Designing a minibinder against a MAPEG family protein

A surface made mostly of hydrocarbon poses a problem of fit: nonpolar side chains are favorable to bury, but they give a partner few directional cues. This site on a MAPEG family protein from Allomyces macrogynus was such a surface, with helices rich in leucine and phenylalanine, interrupted by a few hydroxyls, an amide and exposed backbone groups. The binder was a helical protein of 92 residues. Every structure here, and the effect of every sequence change, was inferred by computation rather than measured.

Target sequence: MSAAITLTSDFGYVVLSLVALNLHYSTSSRYVMALRKKYGVQYPDMGNGRYAAKLTDAQWHEFNSAQRVHQNYLEQLPTVNTMVLLSGLFNPTWTAGLTGAYIIGRQIYIHGYIHSGPQARLRGSALFWPAFFGLVGIAAHGAIKSLGYL

Starting binder: SDEEEQASAIAKIFLAQASANASIAEFKLDENEDDDGDEEIDDYVSILLFLAEILLFLVERLFPDLDDPYVSETYEKIAERVEELRERLASR

Co-folded model of the target and the binder:
Amino acid sequence: MSAAITLTSDFGYVVLSLVALNLHYSTSSRYVMALRKKYGVQYPDMGNGRYAAKLTDAQWHEFNSAQRVHQNYLEQLPTVNTMVLLSGLFNPTWTAGLTGAYIIGRQIYIHGYIHSGPQARLRGSALFWPAFFGLVGIAAHGAIKSLGYL
Amino acid sequence: SDEEEQASAIAKIFLAQASANASIAEFKLDENEDDDGDEEIDDYVSILLFLAEILLFLVERLFPDLDDPYVSETYEKIAERVEELRERLASR
Repeated sequence: MSAAITLTSDFGYVVLSLVALNLHYSTSSRYVMALRKKYGVQYPDMGNGRYAAKLTDAQWHEFNSAQRVHQNYLEQLPTVNTMVLLSGLFNPTWTAGLTGAYIIGRQIYIHGYIHSGPQARLRGSALFWPAFFGLVGIAAHGAIKSLGYL
Repeated sequence: SDEEEQASAIAKIFLAQASANASIAEFKLDENEDDDGDEEIDDYVSILLFLAEILLFLVERLFPDLDDPYVSETYEKIAERVEELRERLASR
């Protein structure tokens, strides 16, 4: 079992990539914060309250769409964090690279959403979903190998 | 030894993520306490608890001989918390 698991200093790269991922998430809230200031959508209104009700249809769509992009990232973060840790047990270097690709995909998704529309957003998800499934694949392959089926 | 220090550090990281997953699950249950039977919320909470359980399992499996009282104590606290959240989820 332990022979298939890497517990080396290379796991430091996994930790650094995890730090980068969570910092990227944390700073990505800037887009929603800027729209809150621009449109006067004060807390605790999350896009369906008294302040958001006063927005034009275009402003409402812009704010609520930015909010959904940020919430979607948060909702997936525990899964991504866990897969980074699991994948990192078996292949630290590939894990760090795939996590970097995931971050880039998330940034493309956020940027495309803000400036272009659904098509530009899809380019970001076309990167971060394969990166995520790459992490899952490394974790699953390592687990299967450790069990002796490969 | 350096190997034991590295194992302890990795175990603590796994436990921290397990604790975070459990905390988010608990927050979701608290936020939606009056929304019994919402399959989407219940499925999300179940996934978070599963992810925490995998991390706990790996700590026990990968570091069975680790002599670190903090890791052992923290493991037991998180495992108990996850079990309680599983019972709470099941009662919805």

The binder initially met the target with two helices. On the first, I10, I13 and F14 covered target L7, F11, L85 and L89, while Q17 and N21 hydrogen-bonded to target N81 and T82. The second laid a row of aliphatic side chains along the target from P78 to L89. Each mutant was made from the best design so far, and all replacements were in the binder.

Under L51→M/L62→F, the interface was predicted to become weaker. On the second helix, M51 kept the leucine's contacts with target T79 and T82 and also reached M83, while F62 stayed against target I5 but lost L89. That loss, or the cost of ordering a flexible methionine, may have outweighed the added reach. Neither replacement was kept.

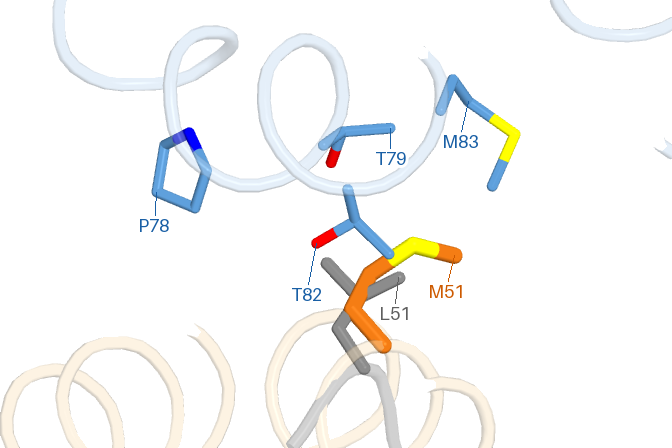
L51→M beside target P78, T79, T82 and M83, with the old side chain in gray, the new one in orange and target residues in blue. These views use one predicted model apiece and draw its polar contacts as dashes; a bond that most other predictions lack is treated as absent in the text.

Against the starting design, Q6→E/Q17→L was predicted to give a far poorer binder. On the first helix, Q6 had hydrogen-bonded to the backbone of target L7 and T8, and Q17 had bonded to target N81 while resting against L85. The mutant could not be placed reliably on the target, so its contacts were unknown. Neither charged glutamate nor leucine has a side chain that donates hydrogen bonds, which offered one possible explanation. The pair was discarded.

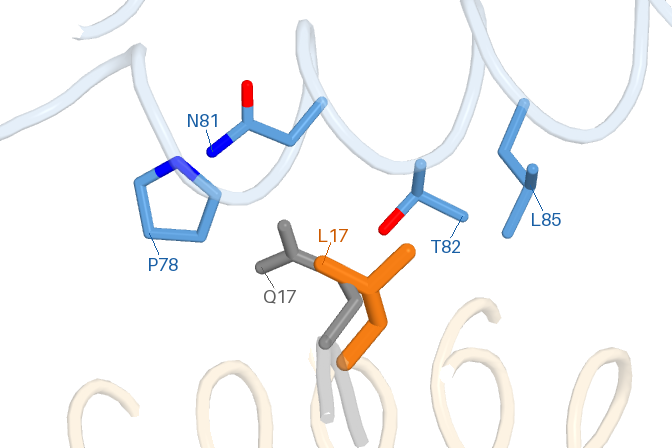
Q17→L with target P78, N81, T82 and L85.

With I47→H, predicted binding went up sharply. The isoleucine on the second helix had only grazed target T79, whereas histidine formed a hydrogen bond to it. Binder Y44 meanwhile stopped packing against target E75. An imidazole can donate to or accept from a threonine hydroxyl, so the new bond plausibly helped, although removing a β-branched residue from a helix may also have mattered. This mutant became the best design so far.

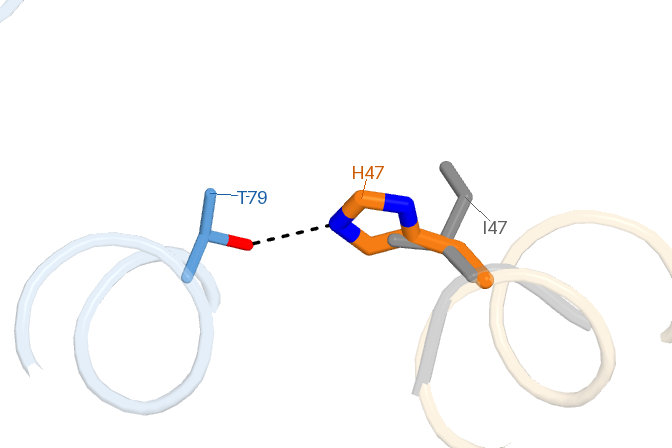
I47→H beside target T79.

The I10→W/I13→V mutant was computed to reduce affinity. Both first-helix positions kept their partners, target L7 and F11 for residue 10 and target L85 for residue 13, so the contacts did not explain the decline. The bulky indole may have fitted less well, or the shorter valine buried less surface. Both isoleucines stayed.

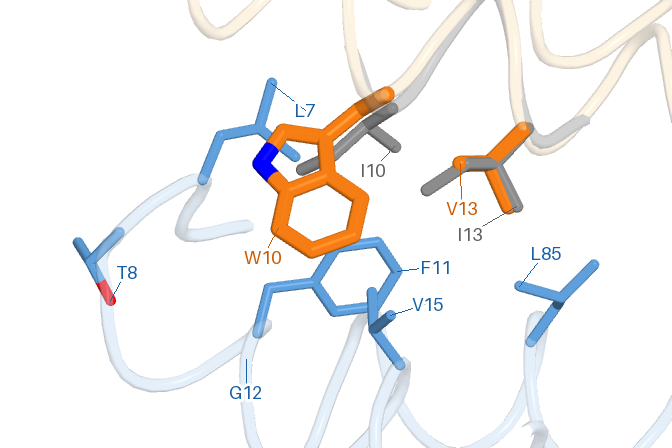
I10→W/I13→V among target L7, F11, V15 and L85.

Under L58→A/L62→Y, the modelled interface became stronger. Alanine largely gave up the leucine's contact with target L86. One turn along the second helix, tyrosine left target I5, kept L89, reached A3 and F90, and hydrogen-bonded to S146. Binder L51, I54 and L55 also gained contacts with target P78, T82 and L85, respectively.

Tyrosine seemed suited to this spot, offering a ring to the nonpolar residues and a hydroxyl, which the earlier phenylalanine lacked, to the serine. The small alanine may have let the helix settle closer, but the two contributions could not be separated. Both joined H47 in the best design so far.

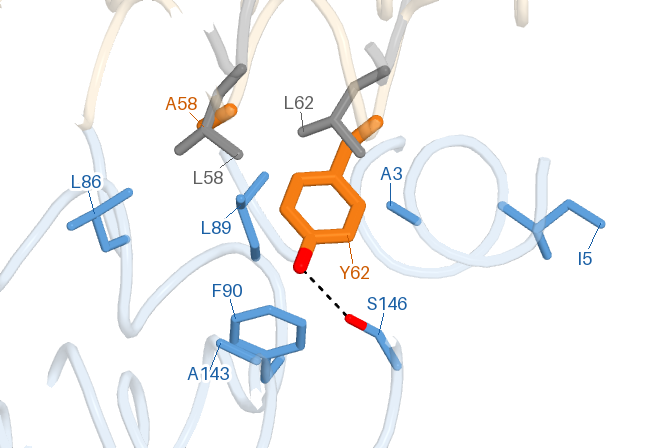
L58→A/L62→Y with target A3, I5, L86, L89, F90 and S146.

Against this new design, Q6→R/S19→A was predicted to leave binding about the same. By now binder Q6 touched only target T8. Arginine lay along target L7, T8 and S9 and bonded to the L7 backbone, while binder residue 19 had no lasting target contact in either form. The extra contacts may merely have repaid the cost of restraining a long side chain. The mutant was not carried forward.

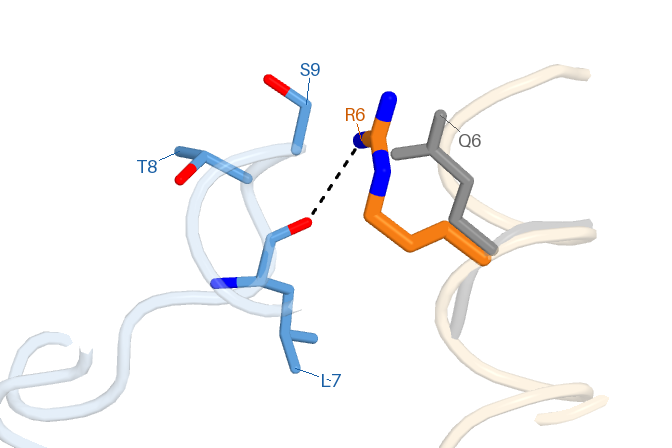
Q6→R near target L7, T8 and S9.

With F14→I/H47→L, computed binding stayed roughly where it was. I14 kept target L89 but lost L85, and L47 only brushed target T79, with no hydrogen bond. Binder L55 and Y62 also lost contact with target L85 and L89, respectively. The contacts did not explain why these losses were tolerated, and the result cautioned against crediting histidine's earlier gain wholly to its hydrogen bond. F14 and H47 were retained.

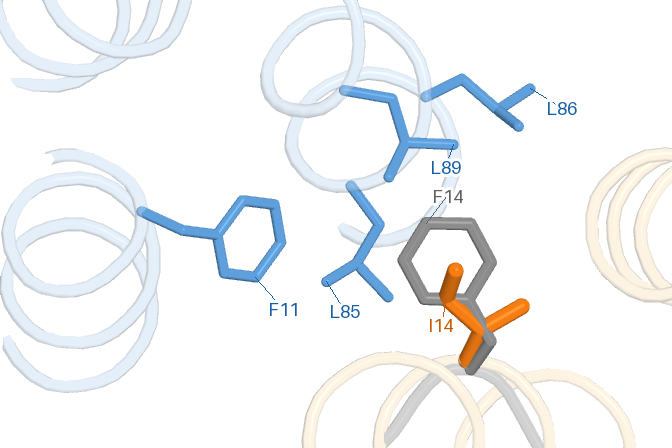
F14→I among target F11, L85, L86 and L89.

The S91→G replacement was predicted to be essentially neutral for affinity. This position lay near the end of the third helix, where neither serine nor glycine engaged the target consistently, so any added flexibility probably had little bearing on the interface. Serine stayed.

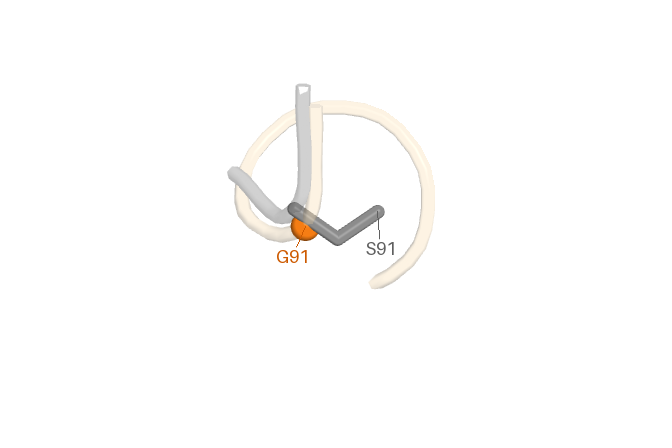
S91→G, with no target residue near enough to be shown.

Under N21→M/R61→F, the interface was expected to weaken. In the best design so far, binder N21 hydrogen-bonded to target T82, and R61, on the second helix, to the backbone of target S146. The replacements traded these bonds for nonpolar contacts with target P78 and L147. Binder Q17 also switched from target N81 to T82, and Y44 lost its bond to the backbone of target E75. The new packing apparently failed to make up for the disturbed polar contacts, and the pair was dropped.

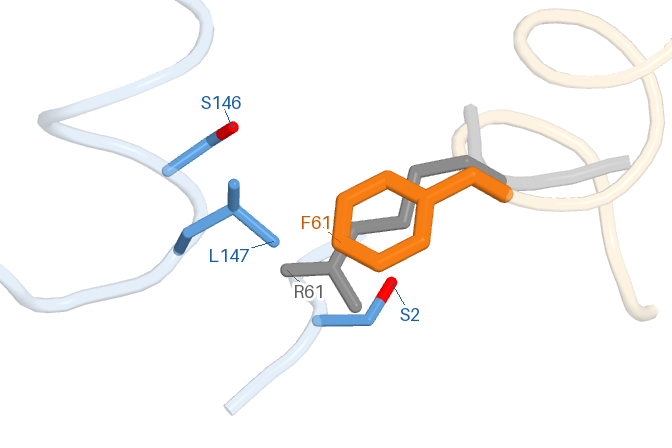
R61→F beside target S2, S146 and L147.

Compared with the best design so far, I13→L/L51→Q made a poorer binder in the prediction. L13 only skimmed target L85, on which isoleucine had rested, and Q51 kept target T79 and T82 but lost P78. Binder N21 lost its bond to target T82 and L55 its contact with target L85, although Y44 regained packing on target E75. Burying an amide without a hydrogen-bond partner is costly, which could have counted against Q51. Neither replacement was adopted.

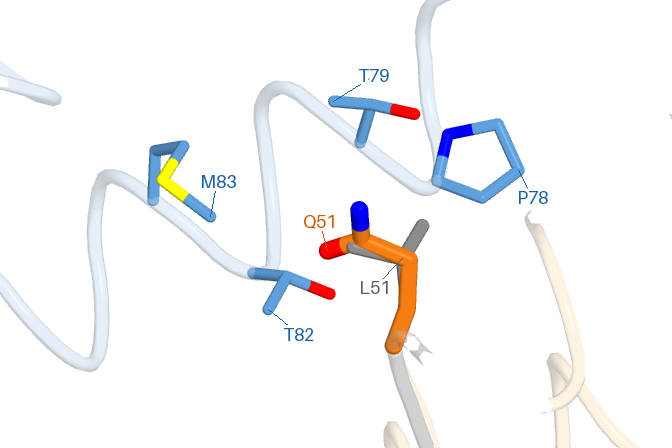
L51→Q with target P78, T79, T82 and M83.

With N21→T, predicted binding held about level. Threonine gave up the hydrogen bond to target T82 and scarcely reached P78, and binder L55 again lost target L85. The asparagine's bond therefore seemed dispensable, and its loss alone was unlikely to explain the decline with N21→M/R61→F. N21 remained in place.

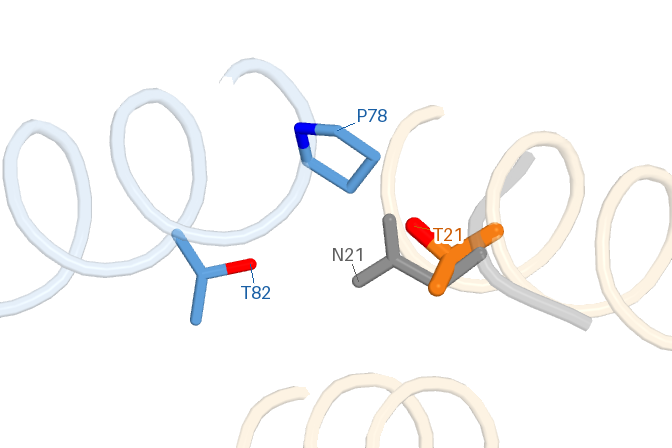
N21→T near target P78 and T82.

On its own, I13→L was computed to have little effect on affinity. Leucine made only glancing contact with target V15 and L85, where isoleucine had packed against L85, and binder Q6 came away from target T8. This tolerance pointed to L51→Q, alone or in combination, as the likelier liability in the earlier pair. I13 was kept.

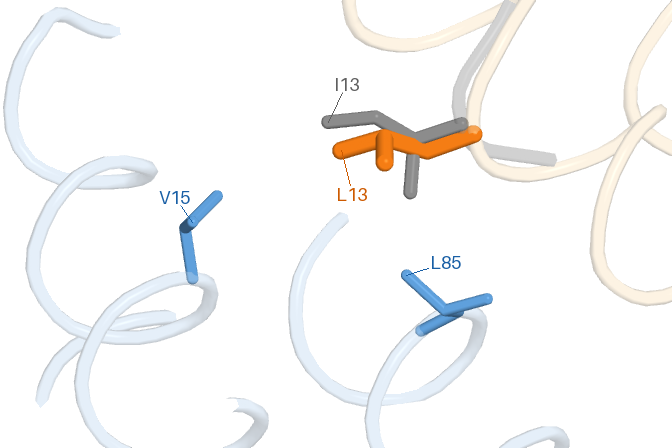
I13→L beside target V15 and L85.

Under Q6→I, the modelled interface became neither appreciably stronger nor weaker. Isoleucine lay against target T8 just as glutamine had, suggesting that this contact near the start of the first helix did not require an amide. The best design so far was unchanged.

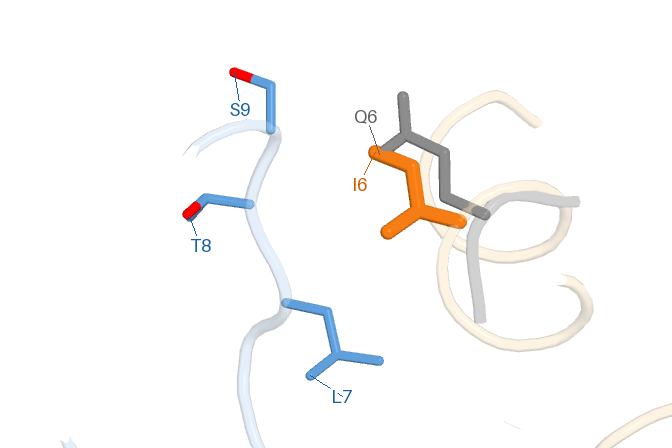
Q6→I with target L7, T8 and S9.

Against that design, L51→V/L55→F was predicted to leave a far poorer binder. The two leucines had sat in the middle of the interface, L51 on target P78, T79 and T82, and L55 on target T82, L85 and L86. No dependable arrangement of the mutant complex emerged. Valine is shorter and less favorable in a helix, and a rigid phenyl ring needs more room, so either could have spoiled a close fit. Both leucines stayed.

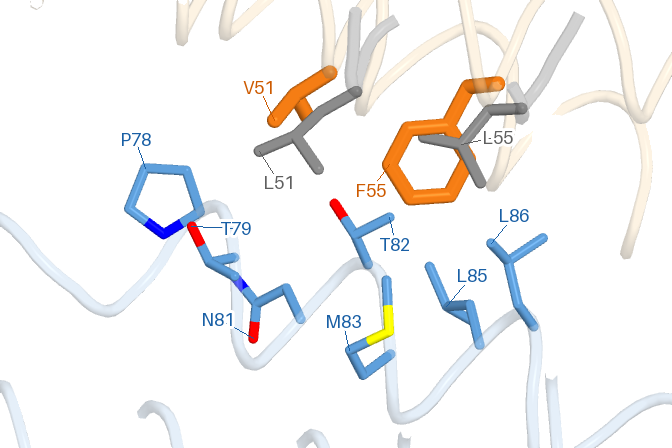
L51→V/L55→F with target P78, T79, T82, L85 and L86.

With Q6→E/L55→I, expected binding hardly moved. E6 kept the contact with target T8 and made a hydrogen bond to the S9 backbone. I55 held target T82 but lost L85 and L86, while binder F14 gained target F11. Tolerance of glutamate here cast suspicion on Q17→L in the earlier Q6→E/Q17→L mutant, although the surrounding sequence had since changed. This pair was not taken forward.

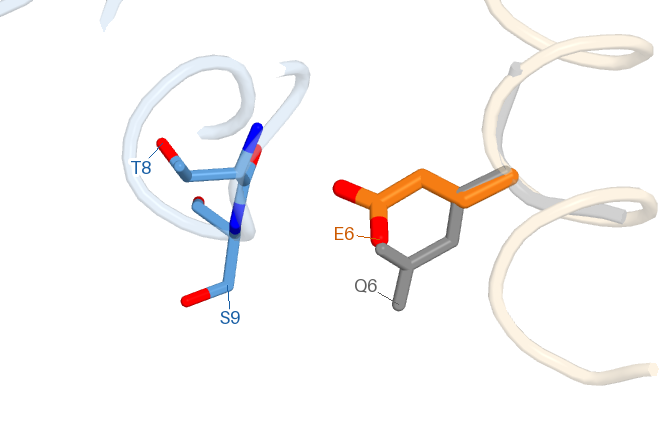
Q6→E beside target T8 and S9.

The E3→L/F14→I mutant was about neutral for predicted affinity. Binder E3 had no consistent partner, and leucine merely brushed target L7. I14 again kept target L89 and lost L85, while binder Q6, L55 and Y62 lost target T8, L85 and L89, respectively. Two neutral pairs containing I14 suggested that the ring at this position was not essential. Neither replacement was kept.

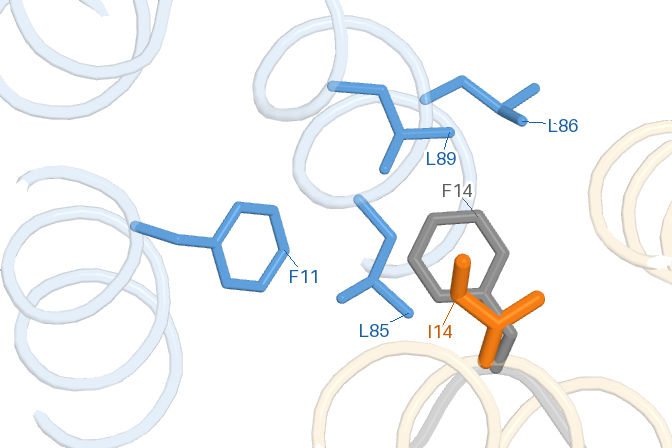
F14→I with target F11, L85, L86 and L89.

The best design overall carried I47→H/L58→A/L62→Y. It was predicted to bind far better than the starting design, and its interface was modelled with confidence.

Final binder: SDEEEQASAIAKIFLAQASANASIAEFKLDENEDDDGDEEIDDYVSHLLFLAEILLFAVERYFPDLDDPYVSETYEKIAERVEELRERLASR

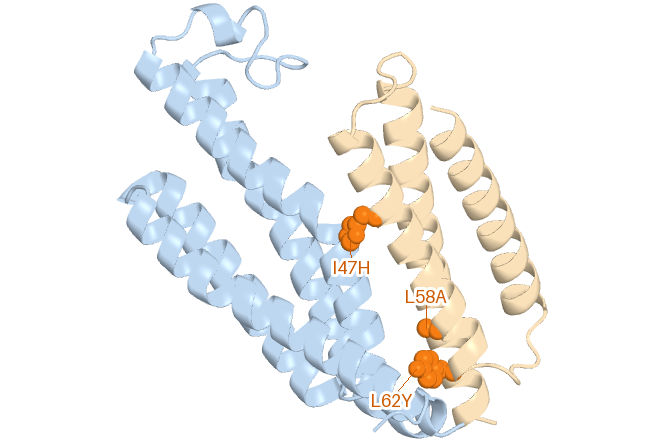
The final complex, with the target in pale blue, the binder in pale orange and the side chains that differ from the start as orange spheres.

The predictions favored a binder with an aliphatic center, in which L51 and L55, flanked by L48 and I54, covered target P78, T79, T82, L85 and L86. On the first helix, I10, I13 and F14 extended this nonpolar face, with leucine tolerated at 13 and isoleucine at 14. The gains came from histidine at 47, facing target T79, and from a small residue at 58 together with tyrosine at 62, reaching target F90 and S146. Leucine at 47 was also tolerated alongside I14, so a hydrogen bond there was not shown to be necessary.

The predictions also favored keeping binder Q17 opposite target N81 and, less certainly, R61 near the backbone of target S146, though neither was tested alone. Binder position 6 accepted varied side chains, and 21 accepted threonine. The combinations most clearly to avoid were L51→V/L55→F and Q6→E/Q17→L. Smaller predicted losses came with pairs that put methionine or glutamine at 51, tryptophan at 10, or nonpolar residues at both 21 and 61.